# Fitting a minibinder to L-threonylcarbamoyladenylate synthase

A surface that mixes greasy side chains with charges and exposed backbone poses an awkward chemical problem: a binder has to cover the nonpolar parts without stranding polar groups away from water. Here that surface belongs to bacterial L-threonylcarbamoyladenylate synthase, an enzyme of tRNA modification. Every structure and binding effect below is computed, not measured.

The target sequence: MANNHLITEILKAGKVILYPTDTVWGLGCDATNPEAVAKIFQIKQRSESKSLIILVSDTEMLQHYVTDIPPKVLAYLQTLQEPTTIIYSHPLHLAKNVIAADNTVAIRVVQDTFCQQMIADFGKPIVSTSANISGEPTPLYYQLINPQIIAQCDYVVPYRQDDTQIKNPSRLIRFDTDGEIQILR

The starting binder: SDEELEEIKEILERQLEIALEAFLESGGEGNEFLKKLIYSLQKAIQKIEEMLSEDNEEYRRYDI

This 64-residue minibinder has two helices and a C-terminal tail, and at first it has no reliably predicted position on the target. In each round, a script edits the best design so far, and the result is compared with that design.

Round 1. The edit is Tyr62→Trp, in the tail, where no contacts can yet be assigned. It is predicted to be harmless but no help. The binder still has no settled pose, and the starting design stays.

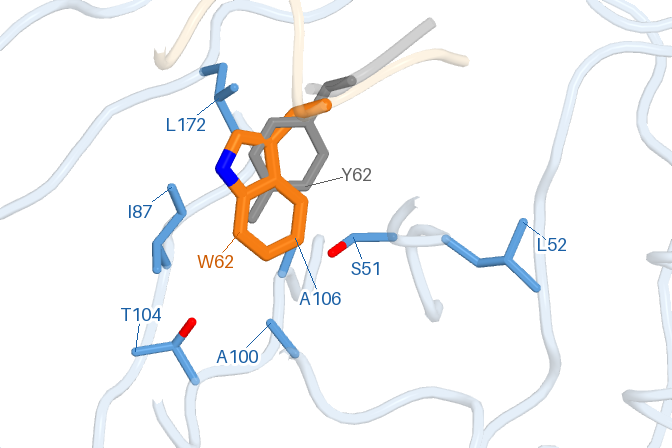
Tyr62→Trp near target Ser51, Ile87 and Leu172, with the old side chain in gray, the new one in orange and target residues in blue. Dashes in these pictures mark polar contacts in a single prediction; the text counts only contacts that most of the models share.

Round 2. Phe23→Ser/Gln42→Lys/Tyr62→Trp changes both helices and the tail, again with no known contacts. Predicted affinity decreases, and the pose remains uncertain. Since Trp62 alone was neutral, suspicion falls on the helix edits.

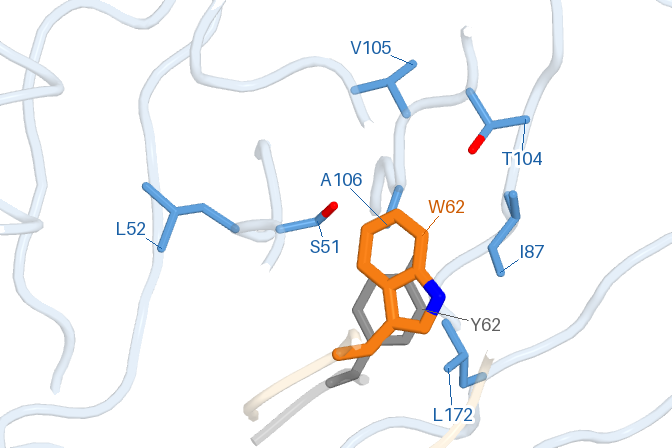
Tyr62→Trp beside target Leu52, Ala106 and Leu172.

Round 3. Glu58→Tyr replaces a tail acid that has no assignable partner. The modelled interface improves, making this the best design so far. The binder now takes a definite pose, with Tyr58 lying against target Ile87, Leu172 and Leu184 and hydrogen-bonding to Arg174. Tyrosine probably suits this spot because it offers a ring to the greasy strand residues and a hydroxyl to the arginine.

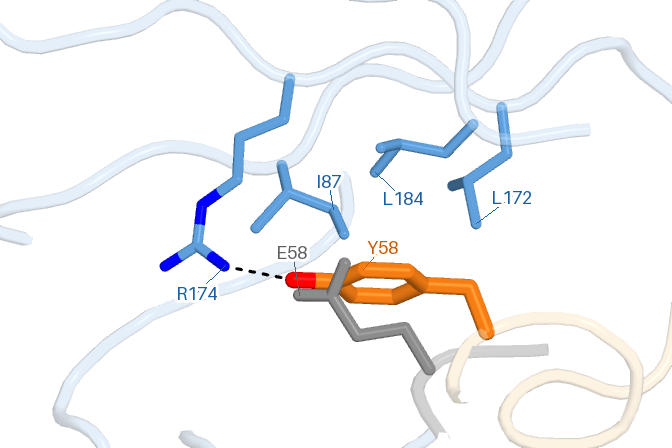
Glu58→Tyr with target Ile87, Leu172, Arg174 and Leu184.

Round 4. Next comes Phe23→Ile/Gln42→Asn/Gln46→Glu. In helix 1, Phe23 rests on target Tyr141 and Leu144. In helix 2, Gln42 lies against target Pro137 and Leu140 and hydrogen-bonds to the Thr138 backbone, while Gln46 bonds to the Gly135 backbone. Predicted affinity decreases sharply, and the pose dissolves. Shorter side chains at 23 and 42 may fall short of their partners, and Glu46 cannot donate a hydrogen bond.

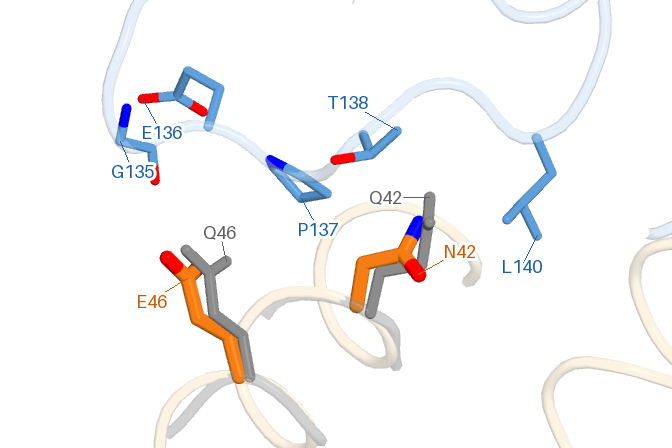
Gln42→Asn/Gln46→Glu, laid onto the earlier pose, along target Gly135, Pro137, Thr138 and Leu140.

Round 5. Ile64→Gln alters the last residue, which touches target Val24 and Thr138. Predicted affinity is essentially unchanged, so Ile64 stays. Gln64 hydrogen-bonds to target Thr23, Ser128 and Ser170, and binder Asp63 gains a bond to target Ser130. These bonds may only repay the cost of shedding water and losing nonpolar contact.

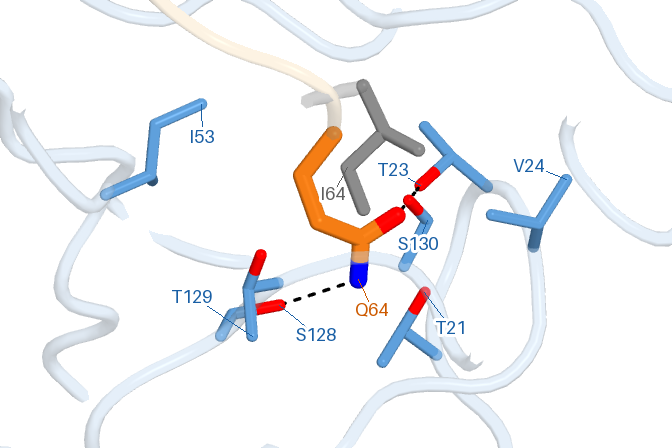
Ile64→Gln among target Thr23, Val24, Ser128 and Thr129.

Round 6. The edits are Phe23→Tyr/Leu24→Trp/Arg61→Tyr. Phe23 covers target Tyr141 and Leu144, and Leu24 meets Tyr141 and Thr164. The tail's Arg61 pairs with target Asp102 and bonds through its backbone to Arg46, but sits near the like-charged Arg174. The set is predicted to be very harmful. No dependable pose remains, perhaps because helix 1 has no room for the added bulk.

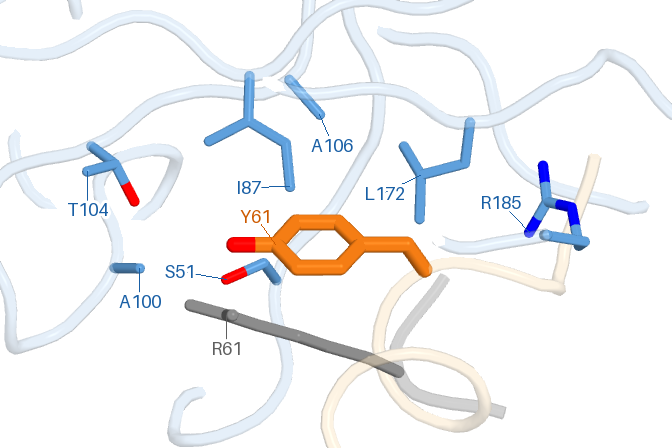
Arg61→Tyr near target Ser51, Ala100 and Thr104.

Round 7. Leu16→Ile/Arg60→Glu/Ile64→Leu changes two residues that only graze the target, at Leu140 and Gly135 respectively, plus the terminal contact with target Val24 and Thr138. The modelled interface deteriorates badly, leaving no clear pose. The modest old contacts do not explain so large a loss.

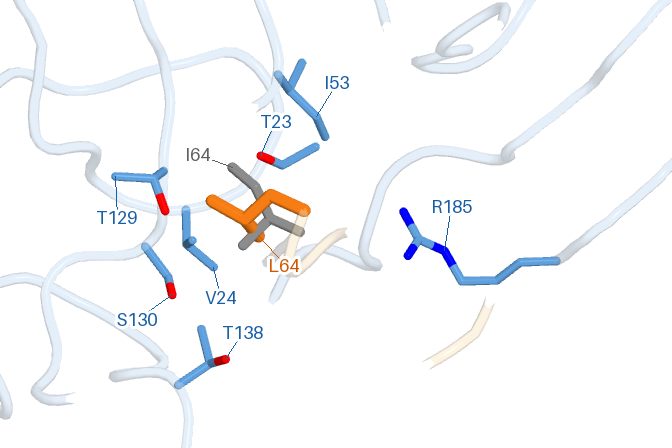
Ile64→Leu near target Thr23, Val24 and Thr138.

Round 8. In Leu20→Ile/Tyr62→Thr/Asp63→Phe, the helix 1 leucine sits on target Leu140 and Tyr141. Tyr62 nestles among target Ser51, Ile53, Ile87, Ala106 and Leu172, and Asp63 forms salt bridges with Lys44 and Arg46. Predicted affinity drops steeply. The binder loses its placement, plausibly because threonine underfills the pocket and phenylalanine offers the positive charges no counter-charge.

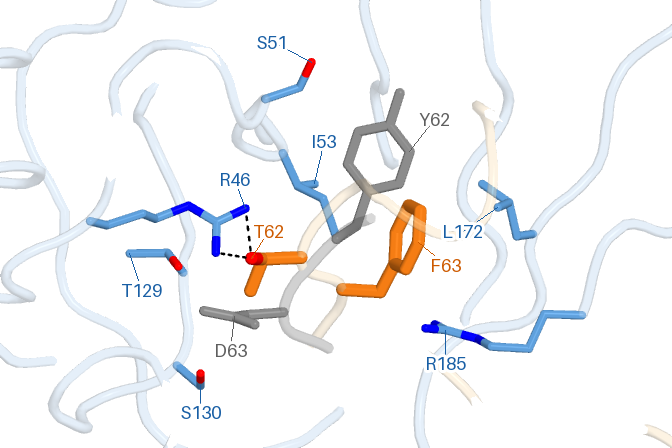
Tyr62→Thr/Asp63→Phe with target Arg46, Ser51, Ile53 and Leu172.

Round 9. Ile38→Pro/Arg61→Asn/Tyr62→Trp involves a helix 2 contact with target Leu144, the salt bridge to target Asp102 and the tyrosine's pocket. Together they are predicted to be severely harmful, and the pose is lost. Proline could disrupt the helix, though the other edits may contribute: Trp62 was neutral only when there was no pose to lose.

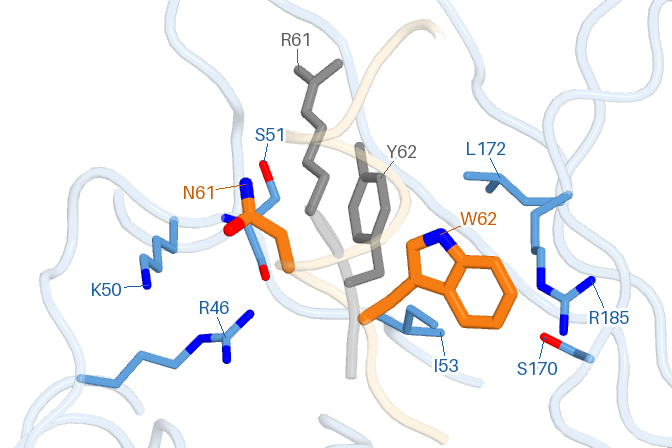
Arg61→Asn/Tyr62→Trp near target Arg46, Ser51, Ile53 and Leu172.

Round 10. Asn31→Lys/Tyr39→Trp/Gln46→Met all fall in helix 2. Asn31 has no lasting contact, Tyr39 hydrogen-bonds to target Glu136 and leans on it and Pro137, and Gln46 bonds to the target Gly135 backbone. Predicted affinity increases, and all three are carried forward. Lys31 stays clear, Trp39 and Met46 both cover target Glu136 and Pro137, and binder Phe23 adds a contact with target Gln143. This loop may reward nonpolar cover more than those two hydrogen bonds, but no edit is isolated.

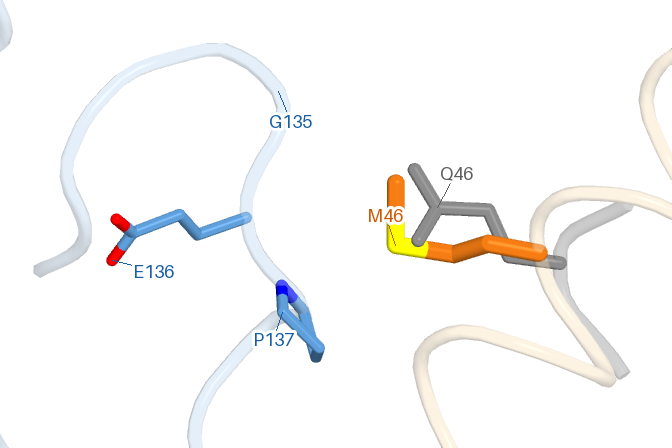
Gln46→Met beside target Gly135, Glu136 and Pro137.

Round 11. Now come Leu20→Tyr/Asp63→Thr/Ile64→Asp. Leu20 touches target Leu140, Tyr141 and Ile166; Asp63 pairs with Lys44 and Arg46 and bonds to Thr129; Ile64 now just brushes Pro169 and Arg185. The modelled interface deteriorates. Tyr20 exchanges target Ile166 for Leu144, and Asp64 pairs with target Arg46 and Lys50, but Thr63 has no salt bridges and binder Tyr58 leaves target Leu172. Moving the charge seems to pull the tail out of register.

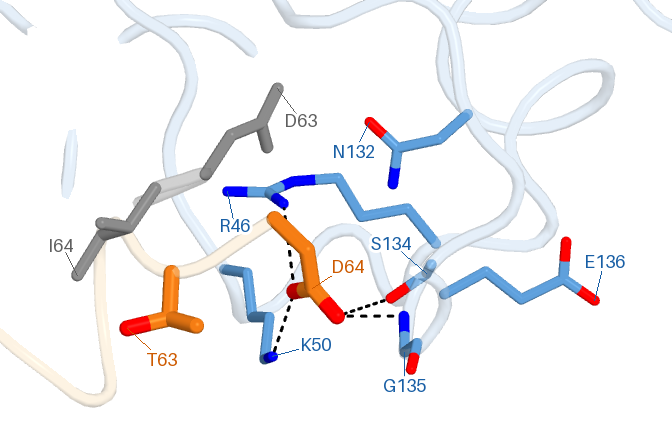
Asp63→Thr/Ile64→Asp near target Arg46, Lys50 and Ser134, with the old binder laid onto the new pose.

Round 12. Leu24→Val/Tyr58→Arg/Ile64→Leu changes a contact with target Thr164, the ring on the strand patch and the lightly engaged terminus. The combination is predicted to be harmful. Val24 still reaches target Thr164 and Leu64 finds target Val24, but Arg58 puts positive charge beside target Arg174. Binder Tyr59 takes over the greasy patch, apparently without making up for the likely repulsion.

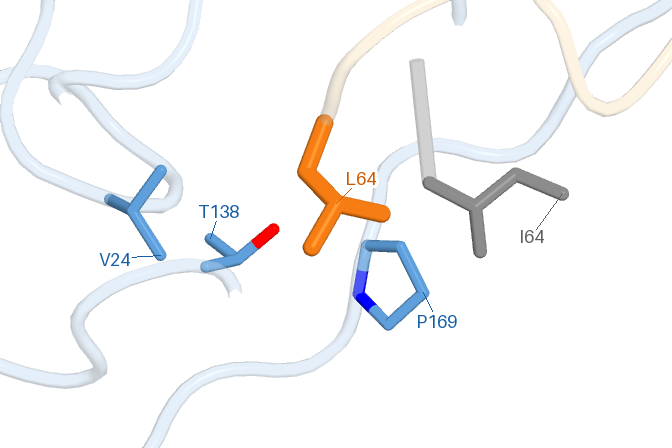
Ile64→Leu near target Val24, Thr138 and Pro169, with the old binder laid onto the new pose.

Round 13. With Phe23→Met/Lys43→Asn/Asp63→Thr, the outgoing ring touches target Tyr141, Gln143 and Leu144, the helix 2 lysine touches Pro137 and bonds to the Gly135 backbone, and the aspartate pairs with Lys44 and Arg46. Predicted affinity decreases. Met23 misses target Gln143, Asn43 keeps only Pro137, and Thr63 has just a hydrogen bond to Ser130. Each edit gives something up, so the cost may be shared.

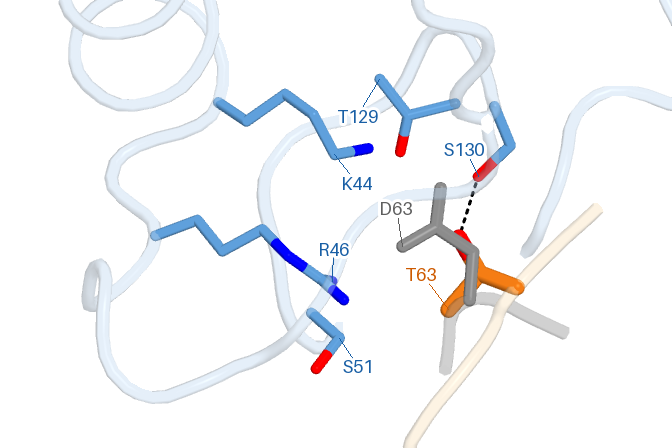
Asp63→Thr with target Lys44, Arg46, Thr129 and Ser130.

Round 14. Gln42→Phe replaces the amide that lies between target Pro137 and Leu140 and bonds to the Thr138 backbone. On its own, it is predicted to be very harmful, and no reliable pose survives. The ring cannot make that hydrogen bond and may also be too bulky.

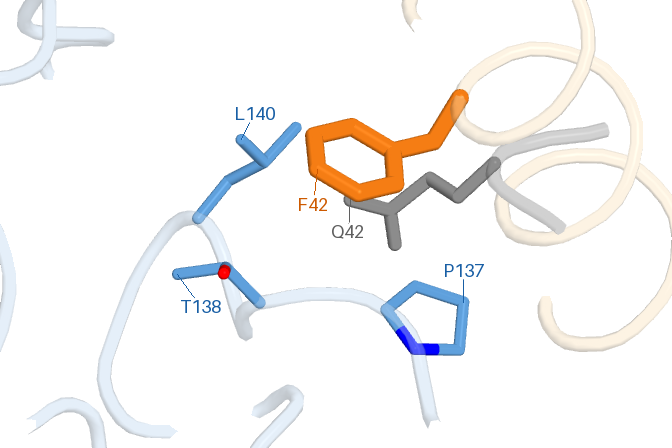
Gln42→Phe against target Pro137, Thr138 and Leu140.

Round 15. Trp39→Tyr/Met46→Gln/Tyr58→Asp restores two original residues over target Glu136 and Pro137 and replaces the ring on the strand patch. The modelled interface deteriorates greatly. Tyr39 touches only target Pro137, and Gln46 bonds to the Gly135 backbone again. Asp58 forms a salt bridge with target Arg174 and keeps Leu184 but abandons Ile87 and Leu172. Charge pairing seems a poor substitute for covering that patch, though the reversions probably cost something too.

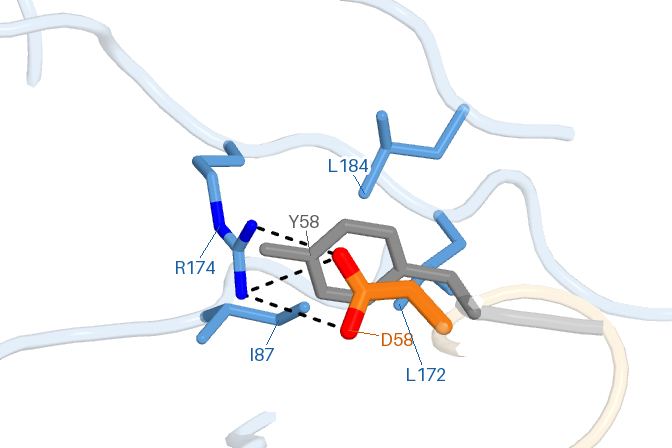
Tyr58→Asp with target Ile87, Leu172, Arg174 and Leu184.

Round 16. Gln42→Leu/Lys43→Trp/Tyr62→His changes the residues bonded to the target backbone at Thr138 and Gly135, along with the pocket tyrosine. Predicted affinity falls a long way. Leu42 and Trp43 lie against the target loop without those bonds, while His62 leaves the nonpolar pocket walls for target Ser51 and Arg46. Binder Tyr58, Arg61 and Asp63 each lose a polar partner, suggesting a loosened tail.

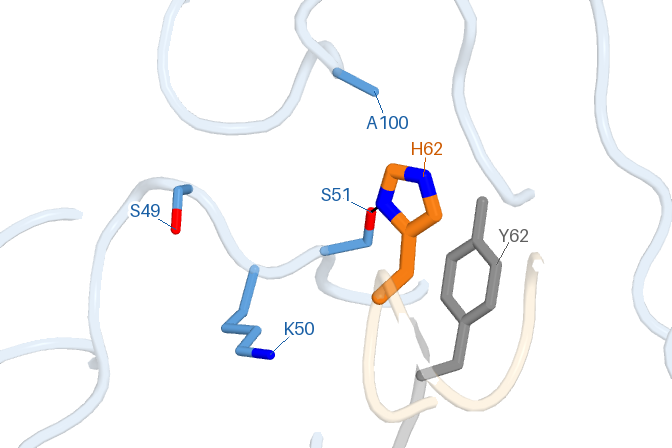
Tyr62→His near target Ser49, Lys50 and Ser51, with the old binder laid onto the new pose.

Round 17. The edits are Lys43→Tyr/Arg61→Glu/Ile64→Gln. Lys43 contacts target Gly135 and Pro137, Arg61 bonds to the Ser51 backbone and pairs with Asp102, and Ile64 skims Pro169 and Arg185. The set is predicted to be helpful and becomes the best design so far. Tyr43 rests on target Pro137, Glu61 hydrogen-bonds to Ser51 and Arg46, and Gln64 bonds to Thr23, Arg108, Ser128 and Ser170. Binder Asp63 also gains target Ser130. A more acidic tail may suit these basic surroundings, but no edit can claim the gain, and Gln64 alone was neutral earlier.

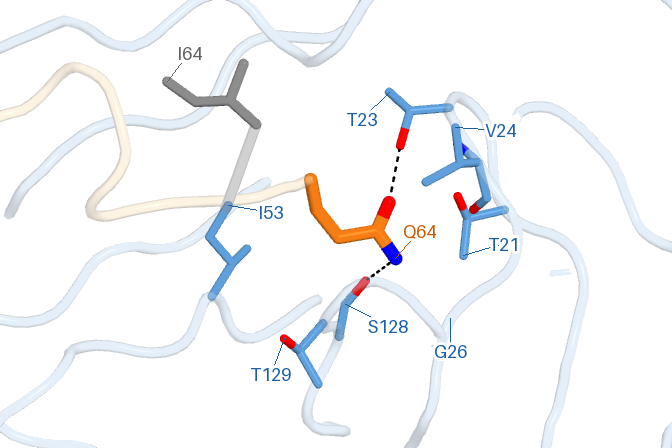
Ile64→Gln among target Thr23, Ser128 and Thr129, with the old binder laid onto the new pose.

Round 18. In Leu20→Ala/Tyr58→Leu/Asp63→Val, the leucine covers target Leu140 and Tyr141, the tyrosine holds the strand patch, and the aspartate engages Lys44, Thr129 and Ser130. Predicted affinity decreases drastically. Ala20 has only a backbone bond to target Tyr141, Leu58 leaves the patch and just grazes Ser51, and Val63 merely leans on Ser130. Weakening three anchors together is the likely cause.

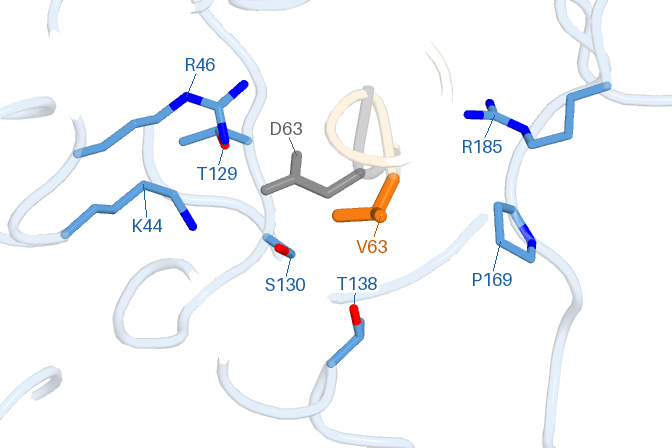
Asp63→Val with target Lys44, Arg46, Thr129 and Ser130.

The best design overall comes from round 17, carrying the edits of rounds 3 and 10 as well. It has a confidently modelled interface and is predicted to bind far better than the start.

Its sequence: SDEELEEIKEILERQLEIALEAFLESGGEGKEFLKKLIWSLQYAIMKIEEMLSEDNEYYREYDQ

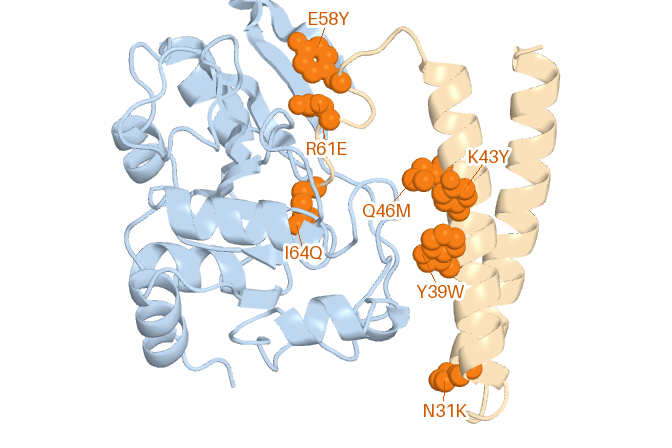
The final complex, with the target in pale blue, the binder in pale orange and side chains that differ from the start as orange spheres.

What does this target want? In the binder's tail, the predictions favor tyrosine at 58, covering target Ile87, Leu172 and Leu184 while bonding to Arg174; this is the only edit that helps when tried alone. They also favor tyrosine in the neighboring pocket at 62 and aspartate at 63, facing target Lys44. Polar Glu61 and Gln64 fit well, though their individual value is unproven.

On the helices, the predictions favor glutamine at 42, bonded to the target Thr138 backbone. Around it, hydrophobic Leu20, Phe23 and Ile38 cover the target from Leu140 to Leu144, and Trp39, Tyr43 and Met46 cover its Gly135 to Pro137 loop.

The clearest thing to avoid is phenylalanine at 42. Evidence from combined edits also argues against charged or aliphatic residues at 58, smaller residues at 62, losing the acid at 63 and proline within helix 2.